User: How does a small protein grip a surface that mixes acids, arginines and histidines with scattered nonpolar patches? The target is the BREX-3 system P-loop-containing protein BrxF from Candidatus Chloroploca, possibly just one domain of it.

Target: MAVRREGTLVQHSHLLFSLERFLAVQPYYPCCILAHPDLRQLHEAAAIIRAHYDWPVLSLGAVLSEALRDVVPHQRAQTTHAVLCAALSPVAPGPLLCGEIDLLFEPSLQLDPLRLLREVSRSATIIVLWPGTILAGTLAYAVPAHHHYRTWRSTDLMAECVVSL

Starting 75-residue minibinder: QRRRSNPINVDDYSKEEIAEILKKLASNEEEKKAAKEIIKEIKKIDDDDYNIELLLLLQKYPPIYNSITYYISEQ

This is the structural model for those sequences.
């Protein structure tokens, strides 16, 4: 039984159905955003996905922490794309889960995290655990009180590539 | 209202506060070793880039980073 009786806020059948739709569409940028503002719910979703698909998990935080700590600060932004592509290469063509994306939102890196994730998804299909919301056509990272809160228009993405958990 | 486990606002926590949380949360020998290394590295962080340097360091250990976010959400 894949669904817990109580305390589960992630709907197993909704999640798996949404992922099957995403995989079937085969978009040019195979990057699926799984959004929920609560990290516990994102981790629950990851556990469900791993149990069903057995896809590998990549921590973008761990990858970037390892690669950027010795890079001079003003060169970190231009290094990030190559670092992520190199990290995806061993598991191409995917799919894989990508979590711990918070570093991409650091203002000093001057990145567009959504654009970056979509660009690197050309190397491998990624399912992104996104700590934020999809509401009224807006995709948000974090919550308004967060110092790195940021928004995009979710309607610029294919419907199958954006899942509100 | 239950507090959500949001991404950490690292600006809201001093080096000492993060170190104390790390000590409280390390529950096995591997986590204790990681916590000790993180605390050692926290002391080296330059104040000028505290925000990104702390986040870089914490993200090196995703299970510990996640535990910190849960702990904070429950306070």
């Amino acid at each position: 039984m894949a669904v817990r009786r109580e305390g589960t806020l992630v709907q197993h059948s909704h999640l798996l159905f949404s992922l099957e739709r995403f995989l079937a569409v085969q978009p040019y940028y195979p990057c699926c955003i799984l959004a929920h503002p609560d990290l516990r719910q994102l981790h629950e979703a990851a556990a469900i996905i791993r149990a069903h698909y057995d896809w590998p998990v990549l921590s973008l935080g761990a990858v970037l922490s390892e690669a950027l700590r010795d890079v001079v600060p003003h060169q970190r932004a231009q290094t990030t794309h190559a670092v992520l592509c190199a990290a995806l290469s061993p598991v191409a063509p995917g799919p894989l889960l990508c979590g711990e994306i918070d570093l991409l939102f650091e203002p000093s890196l001057q990145l567009d995290p959504l654009r970056l994730l979509r660009e690197v998804s050309r190397s491998a299909t990624i399912i992104v655990l996104w700590p934020g919301t999809i509401l009224a056509g807006t995709l948000a990272y974090a919550v308004p009180a967060h110092h790195h809160y940021r928004t995009w228009r979710s309607t610029d993405l294919m419907a199958e590539c954006v899942v509100s958990l | 209202q239950r507090r959500r486990s949001n991404p950490i606002n690292v600006d809201d926590y001093s080096k000492e506060e993060i170190a104390e949380i790390l000590k409280k949360l390390a529950s096995n020998e591997e986590e204790k070793k990681a916590a000790k290394e993180i605390i050692k590295e926290i002391k080296k962080i330059d104040d000028d880039d505290y925000n990104i340097e702390l986040l870089l360091l914490l993200q090196k250990y995703p299970p510990i980073y996640n535990s910190i976010t849960y702990y904070i959400s429950e306070q």

Reply: It has to replace the water around those polar groups with suitable partners while covering the nonpolar patches. This binder uses its N-terminal loop and its third and fourth helices. All structures and binding effects here are computed and would need experiments to confirm them.

User: Would Y to D at binder position 70 help or hurt the interaction?

Reply: Hurt, by prediction. The tyrosine lies against target L39, R40 and H43, hydrogen-bonding to the latter two. Aspartate only grazes R40, so its charge apparently cannot replace the ring's reach and surface.

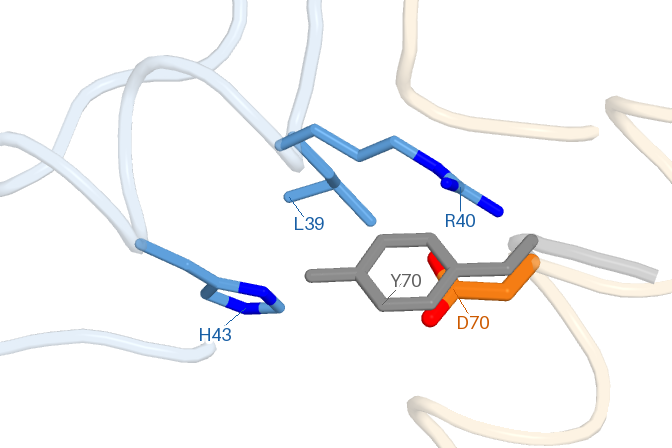
Y to D at position 70 near target L39, R40 and H43, with the old side chain gray, the new one orange and target residues blue. These views use one predicted model apiece and draw its polar contacts as dashes; some don't hold up in repeat predictions, and the text doesn't count them.

User: Would S to T at position 5 be a step backward?

Reply: No, a predicted step forward, and it is kept. Threonine preserves this loop residue's backbone hydrogen bonds with target D38 and L39, adds packing against L39, and hydrogen-bonds to R40. Its extra methyl plausibly improves the fit without sacrificing the hydroxyl.

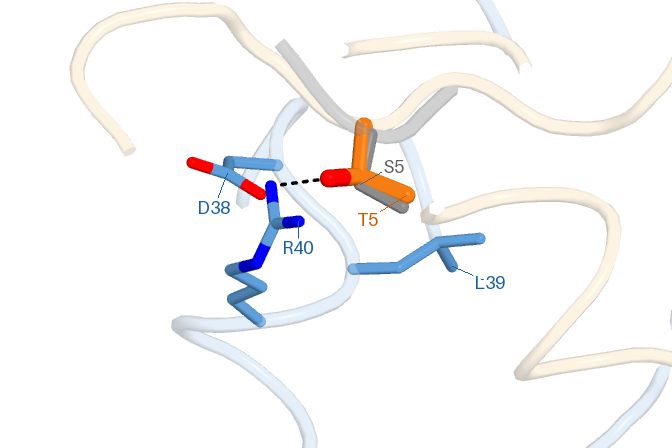
S to T at position 5, with target D38, L39 and R40.

User: Do P to K at position 7 and L to M at position 56 strengthen the binder's hold?

Reply: No, predicted binding gets far weaker, and the complex cannot be placed reliably. The proline sits against target P131 and Y141, the leucine against target S65 and L103. Both replacements are more flexible, but neither can be singled out.

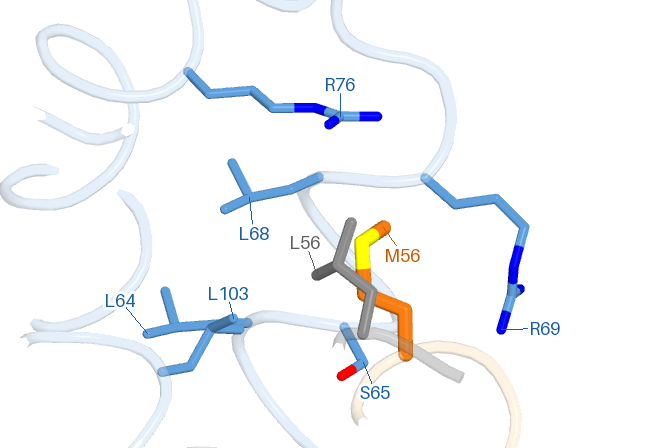
L to M at position 56, with target S65, L103 and nearby residues.

User: Are I to E at position 8 and E to K at position 74 predicted to strengthen or weaken binding?

Reply: Predicted to weaken it greatly, again leaving the arrangement uncertain. Binder I8 has a backbone hydrogen bond with target H146, and binder E74 a salt bridge with target R40. Lysine may repel that arginine, though either mutation could be responsible.

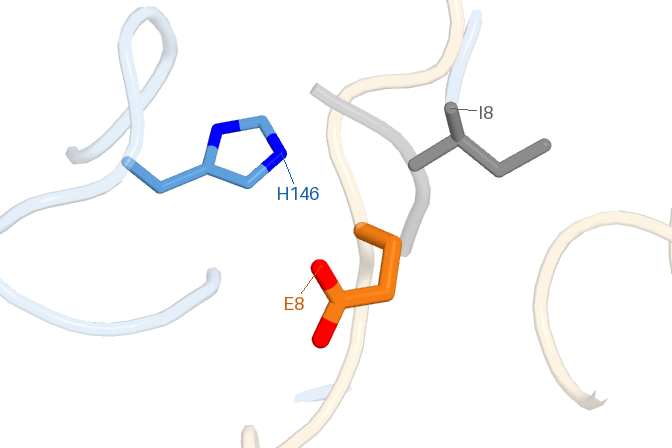
I to E at position 8, with target H146.

User: Does N to S at position 51 represent an improvement?

Reply: Yes, a large predicted improvement, which joins T5 in the best design so far. In the third helix, asparagine only brushes target E106. Serine hydrogen-bonds to it, as does the backbone of binder I52. The shorter side chain probably lets both settle against the carboxylate.

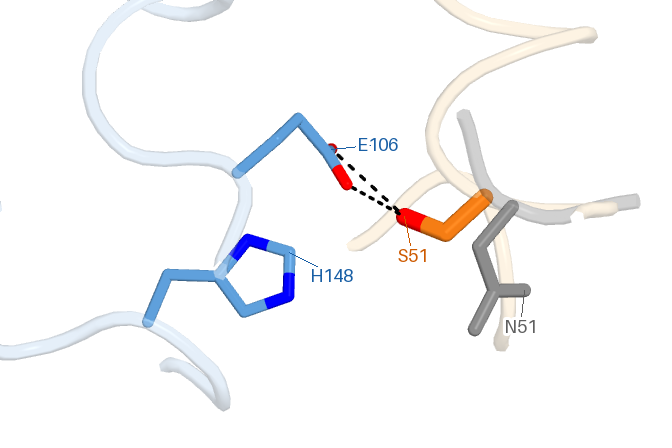
N to S at position 51, with target E106 and H148.

User: Would P to T at position 7 with D to M at position 12 mature affinity?

Reply: No, predicted affinity erodes sharply. Threonine keeps proline's contact with target P131 but loses A142, while methionine rests against target H147 without aspartate's hydrogen bond. Lost loop rigidity and lost polar pairing could both contribute.

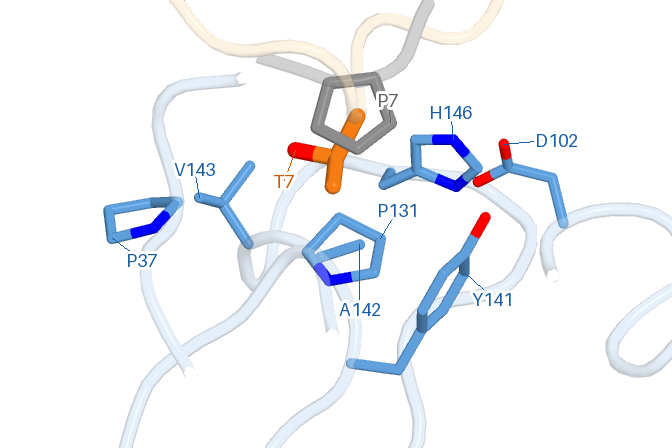
P to T at position 7, with target P131, A142 and nearby residues.

User: Would S to Y at position 51 help or hurt?

Reply: Hurt badly, in the model. Tyrosine contacts and hydrogen-bonds to target H148, but binder residues 51 and 52 lose their hydrogen bonds to target E106. Its hydroxyl seems to reach too far to do serine's job.

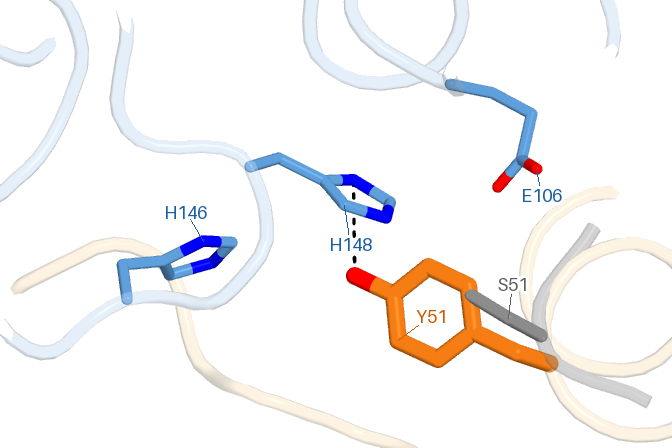
S to Y at position 51, with target E106, H146 and H148.

User: Would N to Y at position 9 be a step backward?

Reply: Yes, predicted binding worsens greatly. Asparagine hydrogen-bonds to target H146 and the backbone of H147. Tyrosine lies against target A142 and H146 without those bonds, suggesting that a compact amide suits this loop better than a ring.

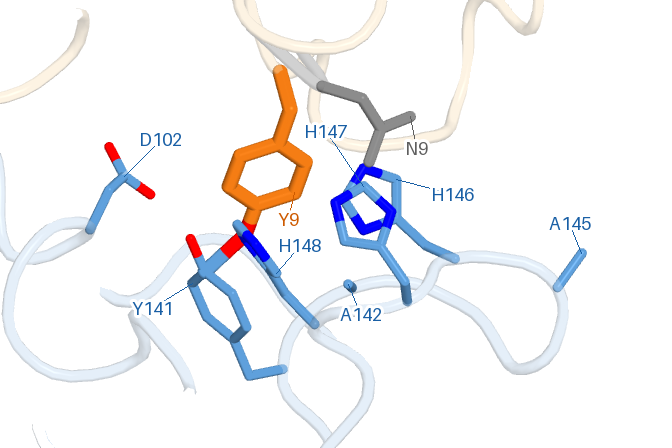
N to Y at position 9, with target A142, H146, H147 and nearby residues.

User: Do P to Y at position 7 and N to K at position 9 tighten the hold?

Reply: No, it is expected to be far weaker. Tyrosine adds contact with target V143, and lysine gains a salt bridge to target E106 and a hydrogen bond to H148. However, asparagine's hydrogen bonds disappear, as does binder T5's backbone bond with target D38. Together the mutations may unseat the loop.

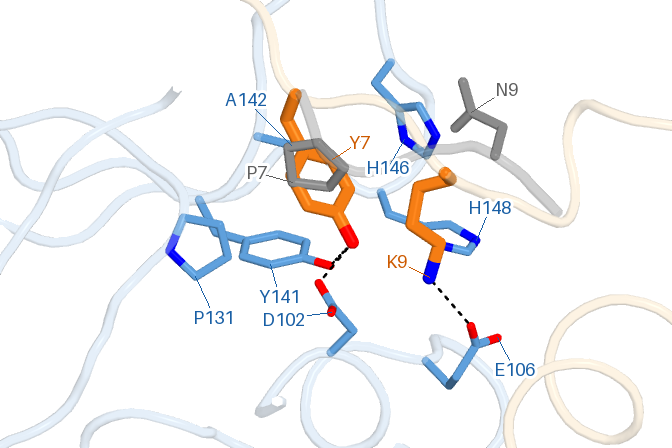
P to Y at position 7 and N to K at position 9, with target E106, P131, H146, H148 and nearby residues.

User: Are E to R at position 53 and Q to M at position 59 predicted to strengthen or weaken binding?

Reply: Predicted to weaken it severely, with no dependable model of the complex. Binder E53 forms a salt bridge with target R76, and binder Q59 hydrogen-bonds to target D102. Reversing the charge and removing the amide could each be costly.

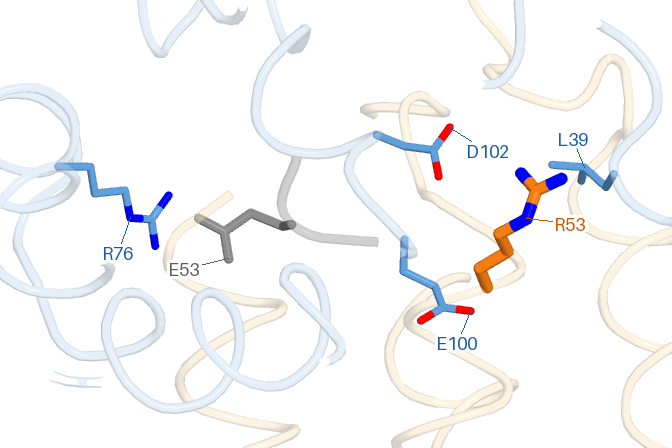
E to R at position 53, overlaid on the earlier design's pose, with target R76 and nearby residues.

User: Is N to R at position 66 an improvement?

Reply: No, predicted binding is neither better nor worse, so asparagine stays. Both side chains lean from the fourth helix against target H43, and arginine finds no new partner.

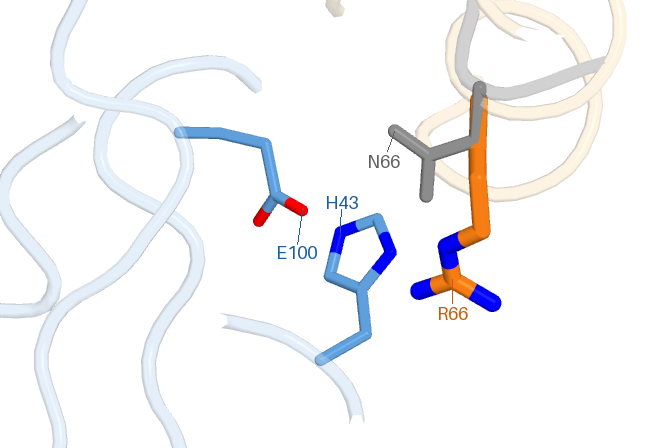
N to R at position 66, with target H43 and E100.

User: Would D to E at position 49 mature affinity?

Reply: No, predicted affinity stays flat. This loop residue swaps a glancing contact with target P73 for one with S108, probably too marginal to matter.

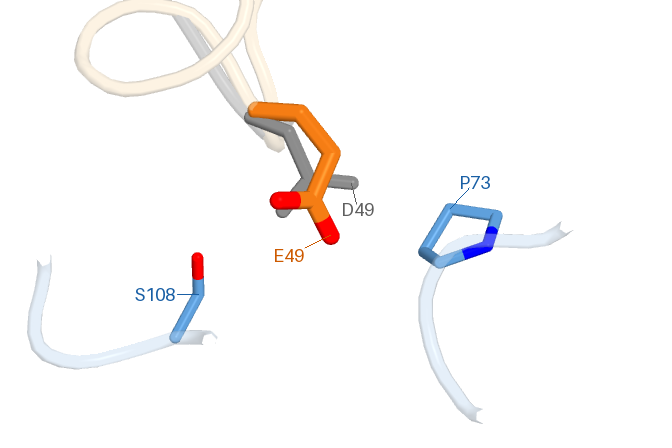
D to E at position 49, with target P73 and S108.

User: Would R to K at position 4 and I to T at position 52 help or hurt?

Reply: Neither, really, by prediction. Lysine loses arginine's contact with target D38. Threonine gives up isoleucine's packing against target L109 but adds hydrogen bonds to E106 and S108. Gains and losses may cancel, and the pair is not kept.

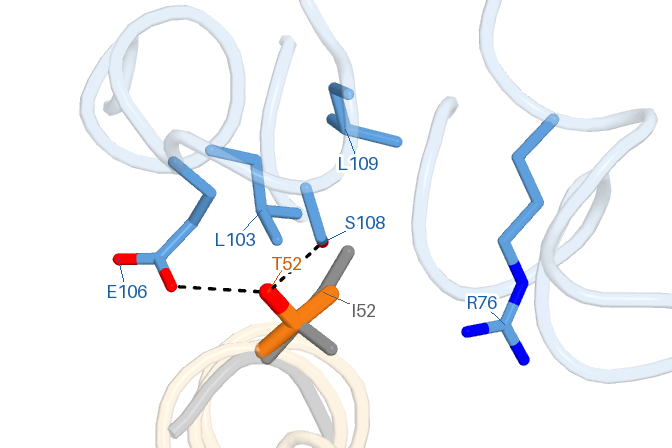
I to T at position 52, with target E106, S108, L109 and nearby residues.

User: Would L to M at position 57 be a step backward?

Reply: No, the prediction is more like standing still, so leucine stays. Methionine makes fuller contact with target R69, but binder Q59 loses its hydrogen bonds to target A62 and D102, perhaps offsetting that.

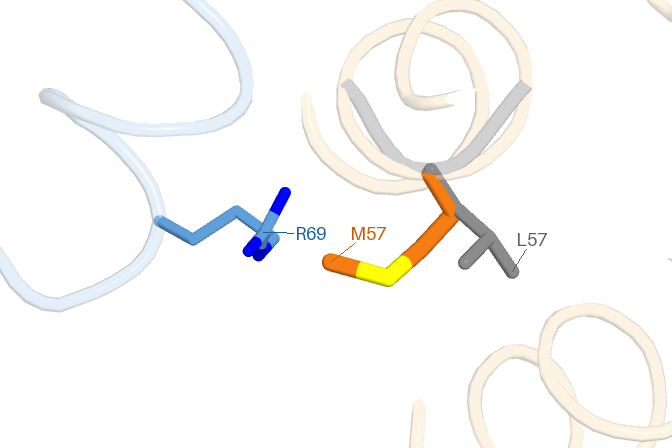
L to M at position 57, with target R69.

User: Do D to P at position 12 and E to D at position 74 strengthen the hold?

Reply: No, modelled binding gets much weaker. Binder D74 retains the salt bridge with target R40, but proline loses the hydrogen bond to target H147, and binder N9 loses its bond to H146. That hints at a disturbed loop without isolating either mutation.

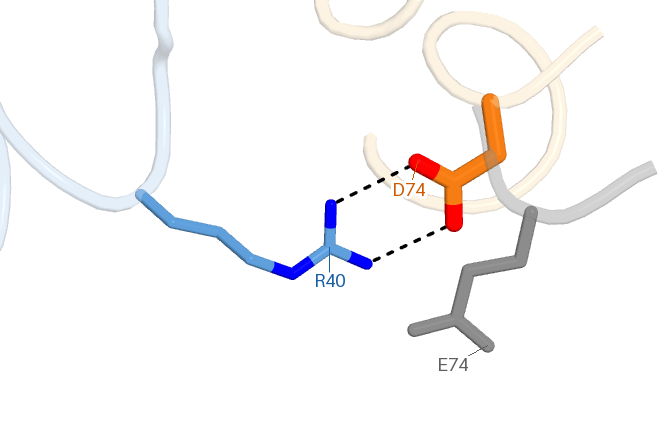
E to D at position 74 beside target R40, with the old binder overlaid on the new pose.

User: Are D to V at position 49 and S to G at position 51 predicted to strengthen or weaken binding?

Reply: Predicted to weaken it. Valine loses the faint contact with target P73, and residues 51 and 52 of the binder stop hydrogen-bonding to target E106. Smallness alone may be insufficient at 51, although valine could share the blame.

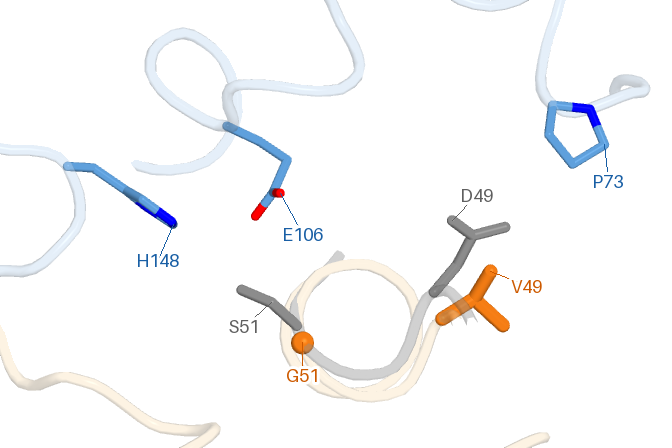
D to V at position 49 and S to G at position 51, with target P73, E106 and H148.

User: Is R to W at position 2 an improvement?

Reply: No, predicted binding is about the same, and arginine stays. Tryptophan removes a positive charge near target R40 but finds no lasting contact itself.

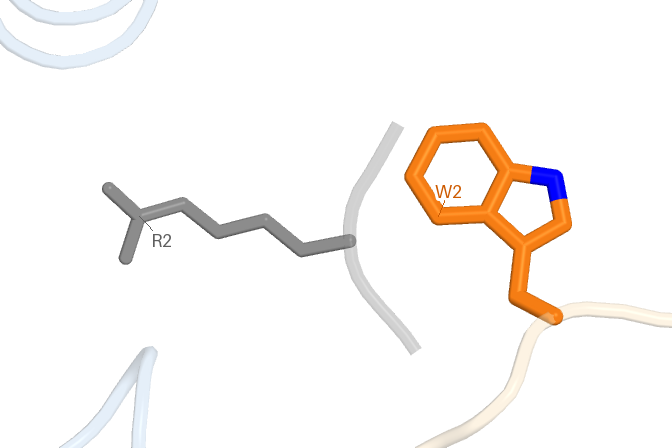
R to W at position 2, with the old binder overlaid on the new pose and no target residue near enough to draw.

User: Would L to A at position 25 with N to R at position 66 mature affinity?

Reply: Yes, predicted affinity improves, and both are kept. Arginine now hydrogen-bonds to target H43 as well as touching it. Position 25, in the first helix, has no stable target contact with either residue. Since the arginine alone changes little, alanine may act indirectly, but the contacts do not show how.

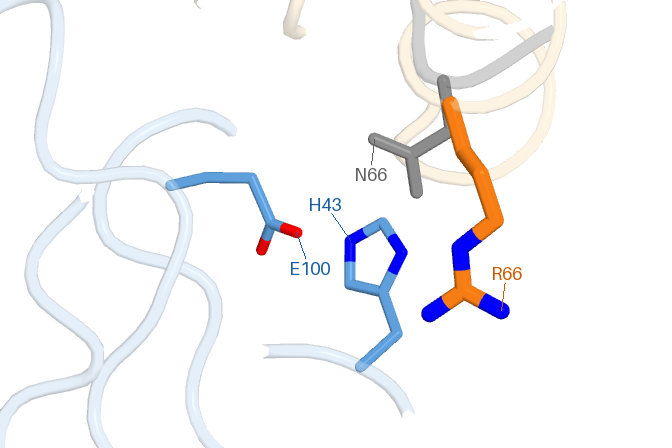
N to R at position 66, with target H43 and E100.

User: Which design is best overall?

Reply: That last variant, predicted to bind far better than the start. It carries S to T at position 5, L to A at position 25, N to S at position 51 and N to R at position 66.

Final sequence: QRRRTNPINVDDYSKEEIAEILKKAASNEEEKKAAKEIIKEIKKIDDDDYSIELLLLLQKYPPIYRSITYYISEQ

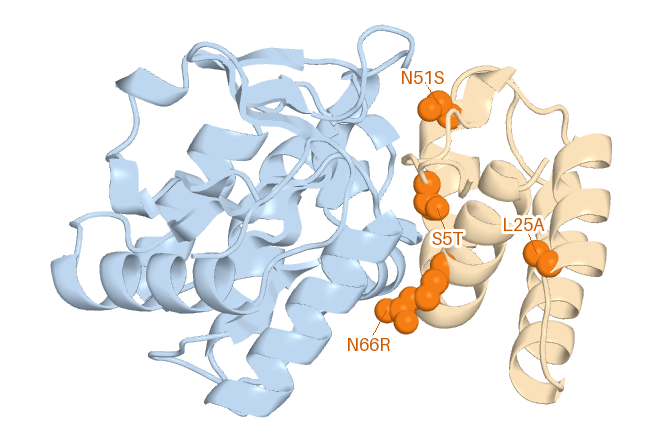
The final complex, with the target pale blue, the binder pale orange and side chains that differ from the start as orange spheres.

User: What does this target want from a binder?

Reply: The predictions favor short, well-placed polar side chains: serine at binder position 51 for target E106, threonine at 5 for target L39 and R40, and asparagine at 9 for target H146 and H147. They also favor tyrosine at 70 against target R40 and H43, and arginine at 66 when paired with alanine at 25.

Less certainly, since the evidence comes from paired mutations, they favor keeping binder P7, D12, L56 and Q59, plus acids at 53 and 74 facing target R76 and R40. Positions 2, 49 and 57 tolerate the single substitutions tried. The changes to avoid are bulky rings at 9 or 51, aspartate at 70, and probably positive charges facing the target's arginines.